The starting design is a 74-residue minibinder that lays its first two helices against a VOC family protein from Actinomycetes, with its strands and loops extending the contact. All structures and binding outcomes described here are computed predictions, and none comes from an experiment.

Target sequence: MERTPERPWLIRAFHNMIPAPRPAQRAREEESDEEPAVDGATVRPKLRHLAIVARDPEQLARFYTSVFAMELFHRDPDGSCFLSDGYLSLALIKHRLDGDIPVGMNHFGFHITDTAATSEALAAAGTPKPAERFTNRPFAEYRAMDPEGNWFDLSEHGFGGRRAQSGSAGRG

Starting binder sequence: GEEYYSYDEALAVARRYLGRKDPKLRDPQHFMEAISEVFKELKKRLGPELVESDNGYVPKAALLEAMDEYLARR

Folding the sequences together gives this model.
């Protein structure tokens, strides 16, 4: 299979559109992985994961690493690739012809600090109780559904690929 | 075709299969209750054999059997 070479001018055009650094750069120390409060009741869940079903995860991984400088931090034996920009974990899940899921956006995930509180909030919003994974995986422990049927994961341990820090890490 | 589903594949197959067999299971609340019981049974039966991989895998036959047994109990 032959792929069209990447257009280097696209990267240069993107760089030309990057604004000059601004002093408001101290915008969000609060976006650090360390939250202002250590109490789970005061820490907001964070959108930390996105998964795409891909026909050729390696090729798509090269796209994101070359265009957006994402880091490939893990590969599964089935060819799936896991990328990160230091904040968000992007999974490129290998599409299998008999796997019965379409290519494209598949699910997202929230890093949470209190599974019971999150489950209660989901119930109060009228959404289904999250389902526990059938594996003993210590992260991405639950799969949930929003009111329109979109899938998402809940994880107290995160999704991996975050910048170096002590704390939770996971893949998902 | 392999003999197993990944976790995401199992969710998609279950959603379609259960909703075809029992239209009440197309409702999100009923579906999620069903899949929670099916997954609990899979975990109990296969436990250590559901070796954690990054994407998790379950034998196709085990998923189908667990779903059929759930449907028969309804």
């Amino acid at each position: 299979m032959e792929r069209t070479p990447e257009r280097p001018w696209l990267i240069r055009a993107f760089h030309n559109m990057i604004p000059a650094p601004r002093p408001a750069q101290r915008a969000r120390e609060e976006e650090s992985d360390e939250e202002p409060a250590v109490d789970g009741a005061t820490v907001r869940p964070k959108l930390r994961h996105l998964a795409i079903v891909a026909r050729d995860p390696e090729q798509l991984a090269r796209f994101y690493t070359s265009v957006f400088a994402m880091e490939l931090f893990h590969r599964d034996p089935d060819g799936s690739c896991f990328l990160s920009d230091g904040y968000l974990s992007l999974a490129l899940i290998k599409h299998r012809l008999d796997g019965d899921i379409p290519v494209g956006m598949n699910h997202f995930g929230f890093h949470i600090t209190d599974t019971a509180a999150t489950s209660e909030a989901l119930a109060a919003a009228g959404t289904p109780k999250p389902a526990e994974r059938f594996t003993n995986r210590p992260f991405a422990e639950y799969r949930a559904m929003d009111p329109e049927g979109n899938w998402f994961d809940l994880s107290e341990h995160g999704f991996g690929g975050r910048r170096a820090q002590s704390g939770s890490a996971g893949r998902g | 075709g392999e003999e197993y589903y990944s976790y995401d594949e199992a969710l998609a197959v279950a959603r379609r299969y259960l909703g075809r067999k029992d239209p009440k299971l197309r409702d999100p609340q009923h579906f999620m209750e069903a899949i929670s019981e099916v997954f609990k049974e899979l975990k109990k039966r296969l436990g250590p054999e559901l070796v954690e991989s990054d994407n998790g895998y379950v034998p196709k036959a085990a998923l189908l059997e667990a779903m059929d047994e759930y449907l028969a109990r309804r």

In the binder's first helix, Y7 rests against target R133, F134 and R143, and L11 against target R143 and W151. Binder D8 and E9 form salt bridges with target R143 and R96, respectively. The second helix covers target P128, M145 and W151, while binder F39, L42, K43, L50 and V58 gather around target F134.

Each design makes substitutions in the best binder so far, called the parent sequence, and is compared with it.

What does L11->V + K43->M do to predicted affinity for the target?

Result: It lowers it sharply. In the parent, L11 lies against target R143 and W151, and K43 in the second helix pairs with target E132. Valine shortens the first side chain and methionine removes the charge of the second. Either could matter, but the variant cannot be placed reliably on the target, so there are no new contacts to interpret.

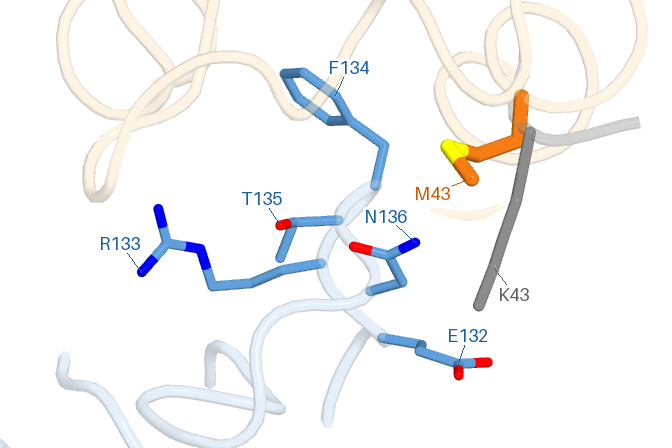
K43->M beside target E132 through N136, with the old side chain gray, the new one orange and target residues blue. Only one of the repeated predictions is pictured each time, with dashes for its possible hydrogen bonds; a bond that most other predictions lack is treated as absent in the text.

What is the net effect on modelled binding when the parent sequence receives Y7->F?

Result: A net gain, and this design becomes the parent. Phenylalanine keeps the ring against target R133, F134 and R143 while shedding the hydroxyl. The site may prefer a less polar ring, though the unchanged partners do not themselves explain the gain.

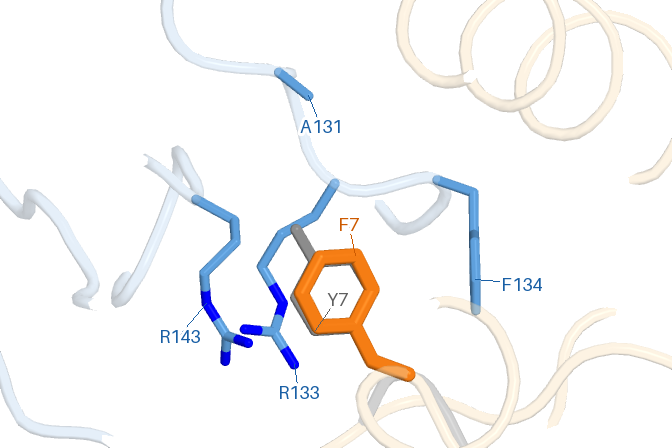
Y7->F among target A131, R133, F134 and R143.

Would you agree that Q29->A is predicted to bind better than the parent sequence?

Result: Disagree; it is predicted to bind worse. Q29, early in the second helix, hydrogen-bonds to the backbone of target G126 and leans on P128. Alanine cannot make that bond and only grazes the proline, which probably accounts for the loss.

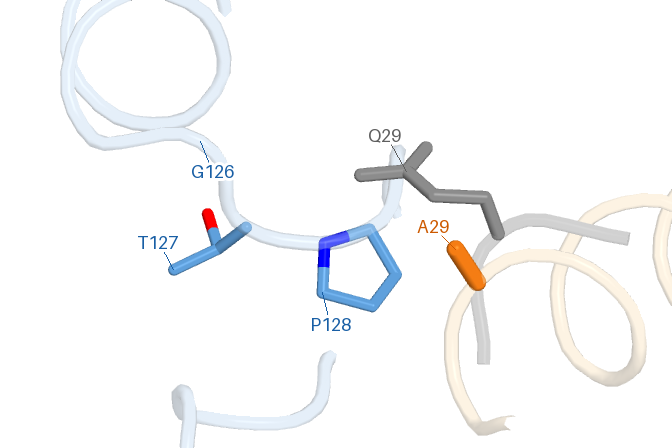
Q29->A beside target G126, T127 and P128.

Is K43->T a help, a hindrance or neither for predicted binding?

Result: A hindrance. The lysine makes a salt bridge with target E132, lies against F134 and hydrogen-bonds to N136. Threonine merely brushes target R133 through T135, suggesting that a short polar group cannot replace lysine's reach and charged tip.

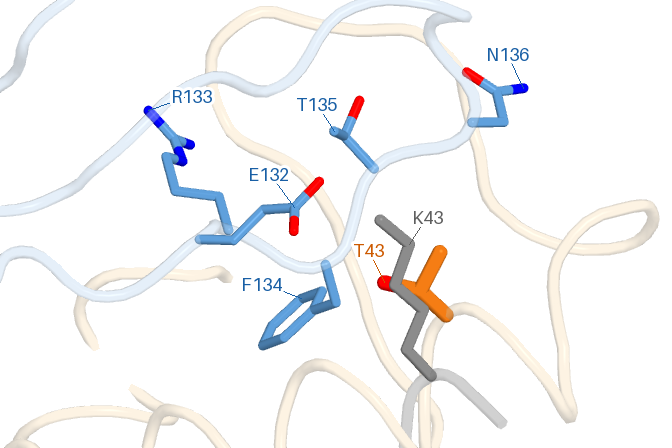
K43->T near target E132, F134 and N136.

Up, down or flat: where does computed binding go after N55->Q + G56->D?

Result: Up, and both substitutions are carried forward. These binder loop positions hardly reach the target in the parent. Now Q55 hydrogen-bonds to target D76 and touches P77, while D56 forms salt bridges with target R133 and R137 and a hydrogen bond with T135. An acid suits those arginines, and glutamine reaches farther than asparagine, but their contributions cannot be separated.

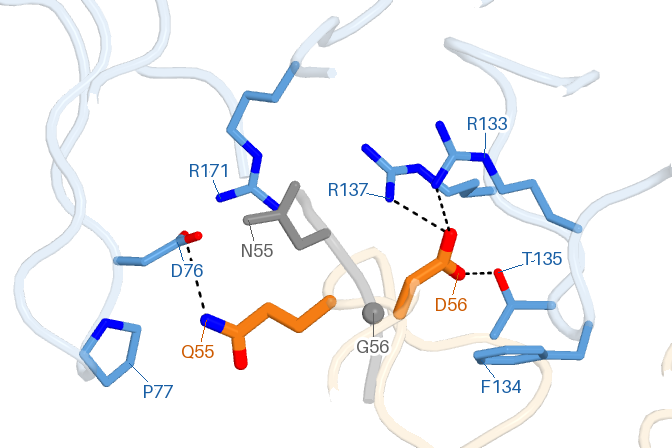
N55->Q + G56->D with target D76, P77, R133, T135 and R137.

What does D54->N do to expected affinity?

Result: It leaves it about unchanged, and the parent stays. In the current parent, this loop aspartate rests on target F139; asparagine keeps that contact and adds P138. The side chains are similar in shape, and the charge appears dispensable in this setting.

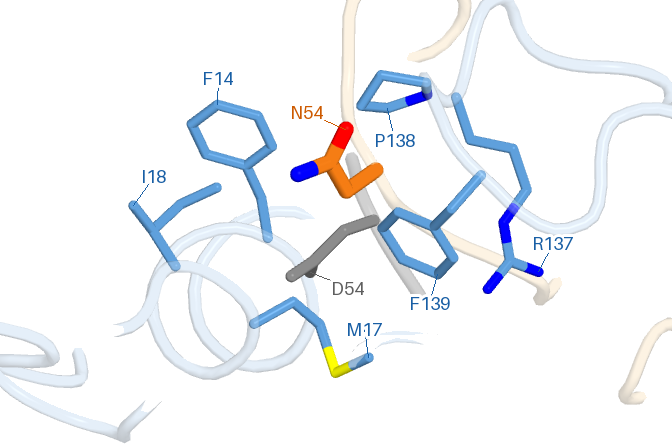
D54->N near target R137, P138 and F139, with the old binder laid onto the new pose.

What is the net effect of V51->L + V58->A on predicted binding?

Result: A net gain, so the pair joins the parent sequence. In the third helix, L51 keeps valine's backbone hydrogen bond with target N136 and adds packing against T135 and N136. In the second strand, the smaller A58 still touches target F134. Leucine's extra reach is a plausible cause, although neither substitution is tested alone.

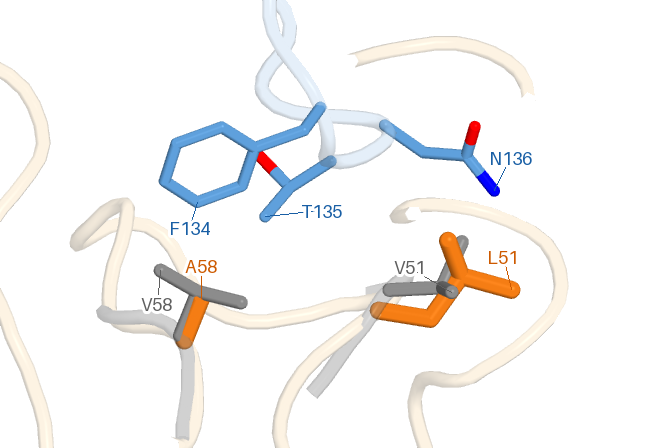
V51->L + V58->A around target F134, T135 and N136.

Claim: L11->Y + Q55->Y gives a better predicted binder than the parent sequence. Agree or disagree?

Result: Disagree; modelled binding is far worse. Y11 meets target R143 and W151 just as leucine does. Y55 spreads over target D76, P77 and D78 but gives up glutamine's hydrogen bond to D76. The lost bond or the bulk of either ring could be responsible.

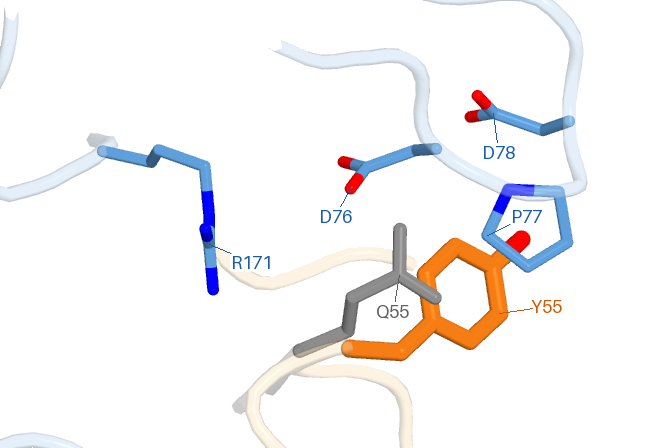
Q55->Y beside target D76, P77, D78 and R171.

What is your verdict on Y5->D: does it help predicted binding, hinder it or do neither?

Result: Neither, really, and the parent is kept. Y5 in the first strand lies against target D98 and G99, whereas aspartate leaves them and makes almost no contact. Elsewhere, binder R16 trades a hydrogen bond to target G99 for a salt bridge with D100. The tyrosine's packing seems either to contribute little or to be offset by such shifts.

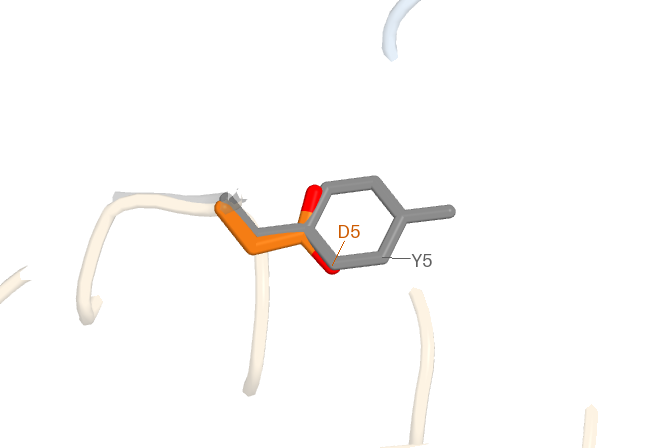
Y5->D with the old binder laid onto the new pose and no target residue close enough to draw.

Is modelled binding up, down or flat after F7->W + E9->N?

Result: Down, by a lot. In the first helix, W7 retains phenylalanine's partners and also reaches target Y142. N9 still touches target R96 but loses glutamate's salt bridge to it and the packing against D98 and G99. The missing charge pair may be costly, or tryptophan may be too large for its site.

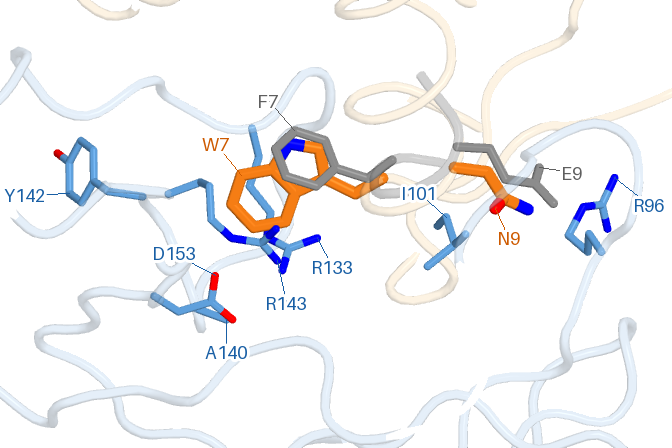
F7->W + E9->N with target R96, R133, Y142 and R143.

What does Q29->A + L51->E do to computed affinity?

Result: It lowers it. A29 nearly loses contact with target P128. E51 gives up leucine's packing against target T135 and N136, along with the backbone hydrogen bond. Since Q29->A is unfavorable alone in an earlier parent, the glutamate's share of the loss is uncertain.

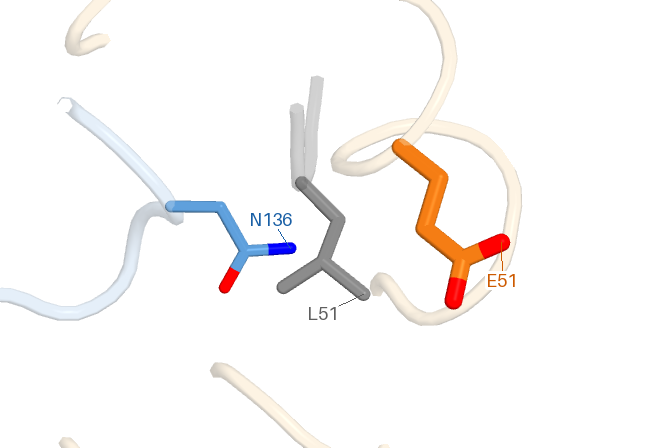
L51->E beside target N136, with the old binder laid onto the new pose.

What net change in binding is predicted for D8->I + L51->M?

Result: A large net loss. I8 exchanges the first helix's salt bridge to target R143 for nonpolar contact with target I93 and I101. M51 loses the backbone bond to target N136 and only skims F134 and T135. The new hydrophobic packing apparently cannot make up for what the pair removes.

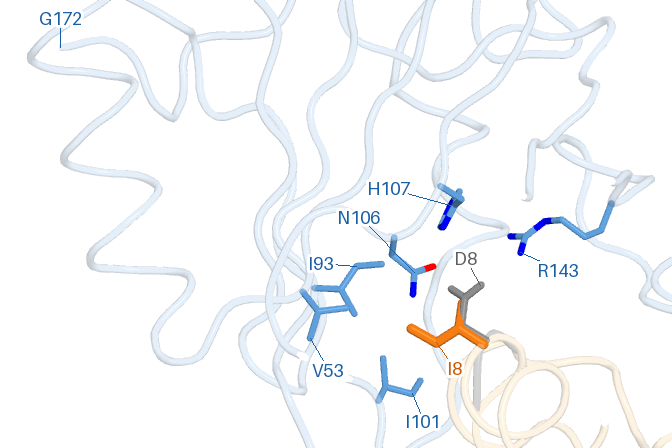
D8->I among target I93, I101, H107 and R143.

Agree or disagree: is F7->Q + Q29->V expected to bind better than the parent sequence?

Result: Disagree; it is expected to bind worse. Q7 stays against target R133 and F134 but loses the ring's contact with R143, while V29 touches target P128 as glutamine does. This points tentatively to the missing aromatic ring, although valine may also contribute.

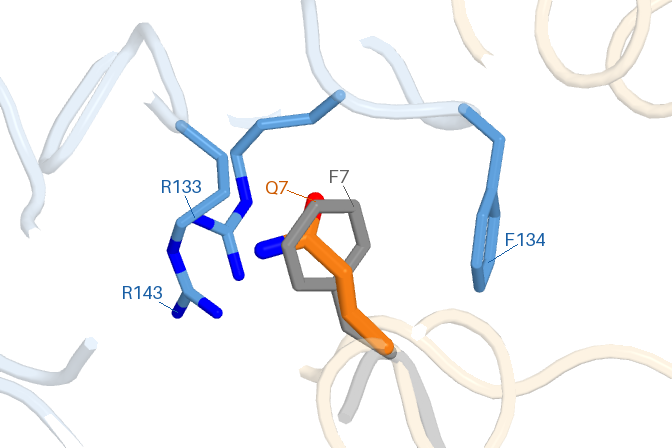
F7->Q beside target R133, F134 and R143.

Would you call Q29->A + E52->P a help, a hindrance or neither for modelled binding?

Result: A hindrance. Alanine again scarcely reaches target P128. In the third helix, E52 touches and hydrogen-bonds to target N136, whereas proline holds no lasting contact. Proline can also disturb a helix, but its cost cannot be separated from that of Q29->A.

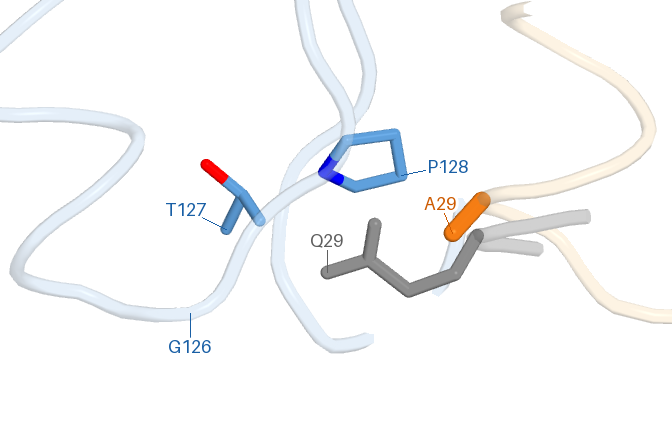
Q29->A near target G126, T127 and P128.

After S36->K + A58->V, does predicted binding go up, go down or stay flat?

Result: Steeply down. S36 in the second helix has only glancing contact with the target, while lysine hydrogen-bonds to the backbone of target K129 and P130 and rests on A131. V58 restores the starting residue and, like alanine, touches target F134. These contacts do not explain so large a loss.

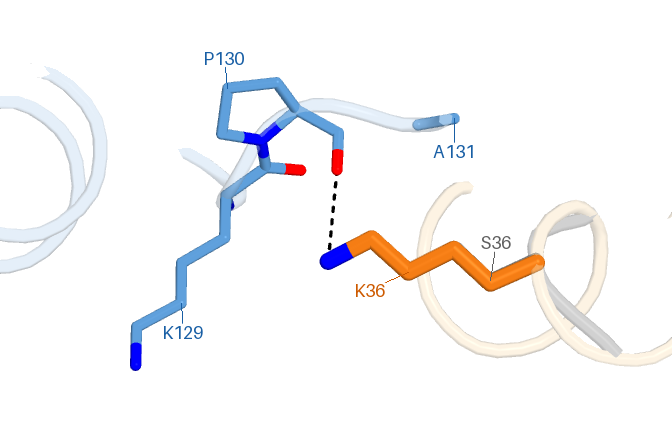
S36->K beside target K129, P130 and A131, with the old binder laid onto the new pose.

What does K43->Y do to predicted affinity?

Result: It lowers it greatly. Tyrosine keeps contact with target F134 but loses lysine's packing against T135 and hydrogen bond to N136. Binder L51 also stops packing against target N136. A rigid ring seems a poor replacement for a flexible, charged chain along this target loop.

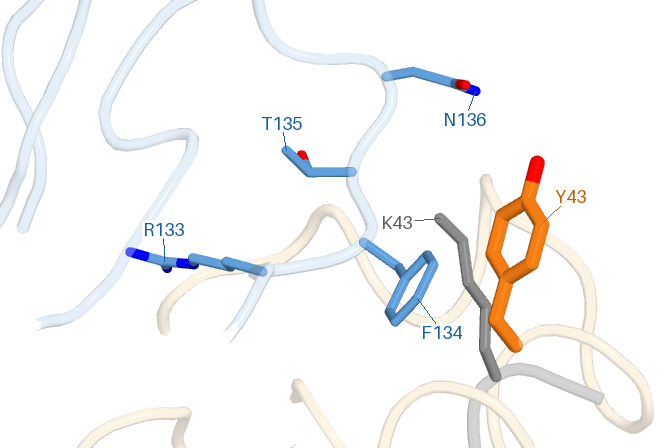
K43->Y near target R133, F134, T135 and N136.

The best design overall carries Y7->F + V51->L + N55->Q + G56->D + V58->A. It is predicted to bind far better than the starting design, and its interface is modelled with confidence.

Final binder sequence: GEEYYSFDEALAVARRYLGRKDPKLRDPQHFMEAISEVFKELKKRLGPELLESDQDYAPKAALLEAMDEYLARR

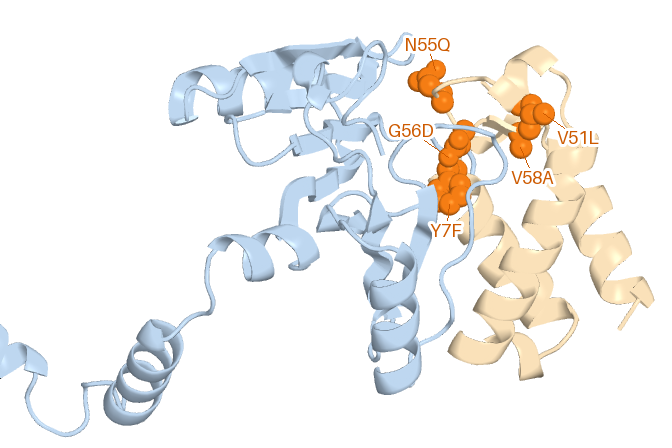
The whole final complex, with the target pale blue, the binder pale orange and side chains that differ from the start as orange spheres.

The predictions favor a binder that wraps the target loop from R133 to R137. Binder F7, F39, L42, L46 and A58 surround target F134 with nonpolar groups, and phenylalanine is preferred to tyrosine at position 7. Lysine at binder position 43 outperforms both threonine and tyrosine. Binder L51 and E52 hold target N136, with leucine favored in combination with the small A58. Beyond this loop, binder L11, P28, F31 and M32 provide hydrophobic cover for the patch formed by target M145 and W151, and glutamine at binder position 29 serves better than alanine beside target P128.

Around that core, the favored design matches the target's arginines with acids: binder D8 with R143, E9 with R96, and D56 with R133 and R137. Binder Q55 adds a hydrogen bond to target D76. Support for these polar positions comes from paired substitutions, so their individual worth is less certain, while binder positions 5 and 54 each tolerate the one replacement tried.

The predictions argue against trimming side chains that only just reach the target, and against combinations that trade salt bridges or hydrogen bonds for bulkier or more hydrophobic groups. Extra contacts alone do not ensure better predicted binding.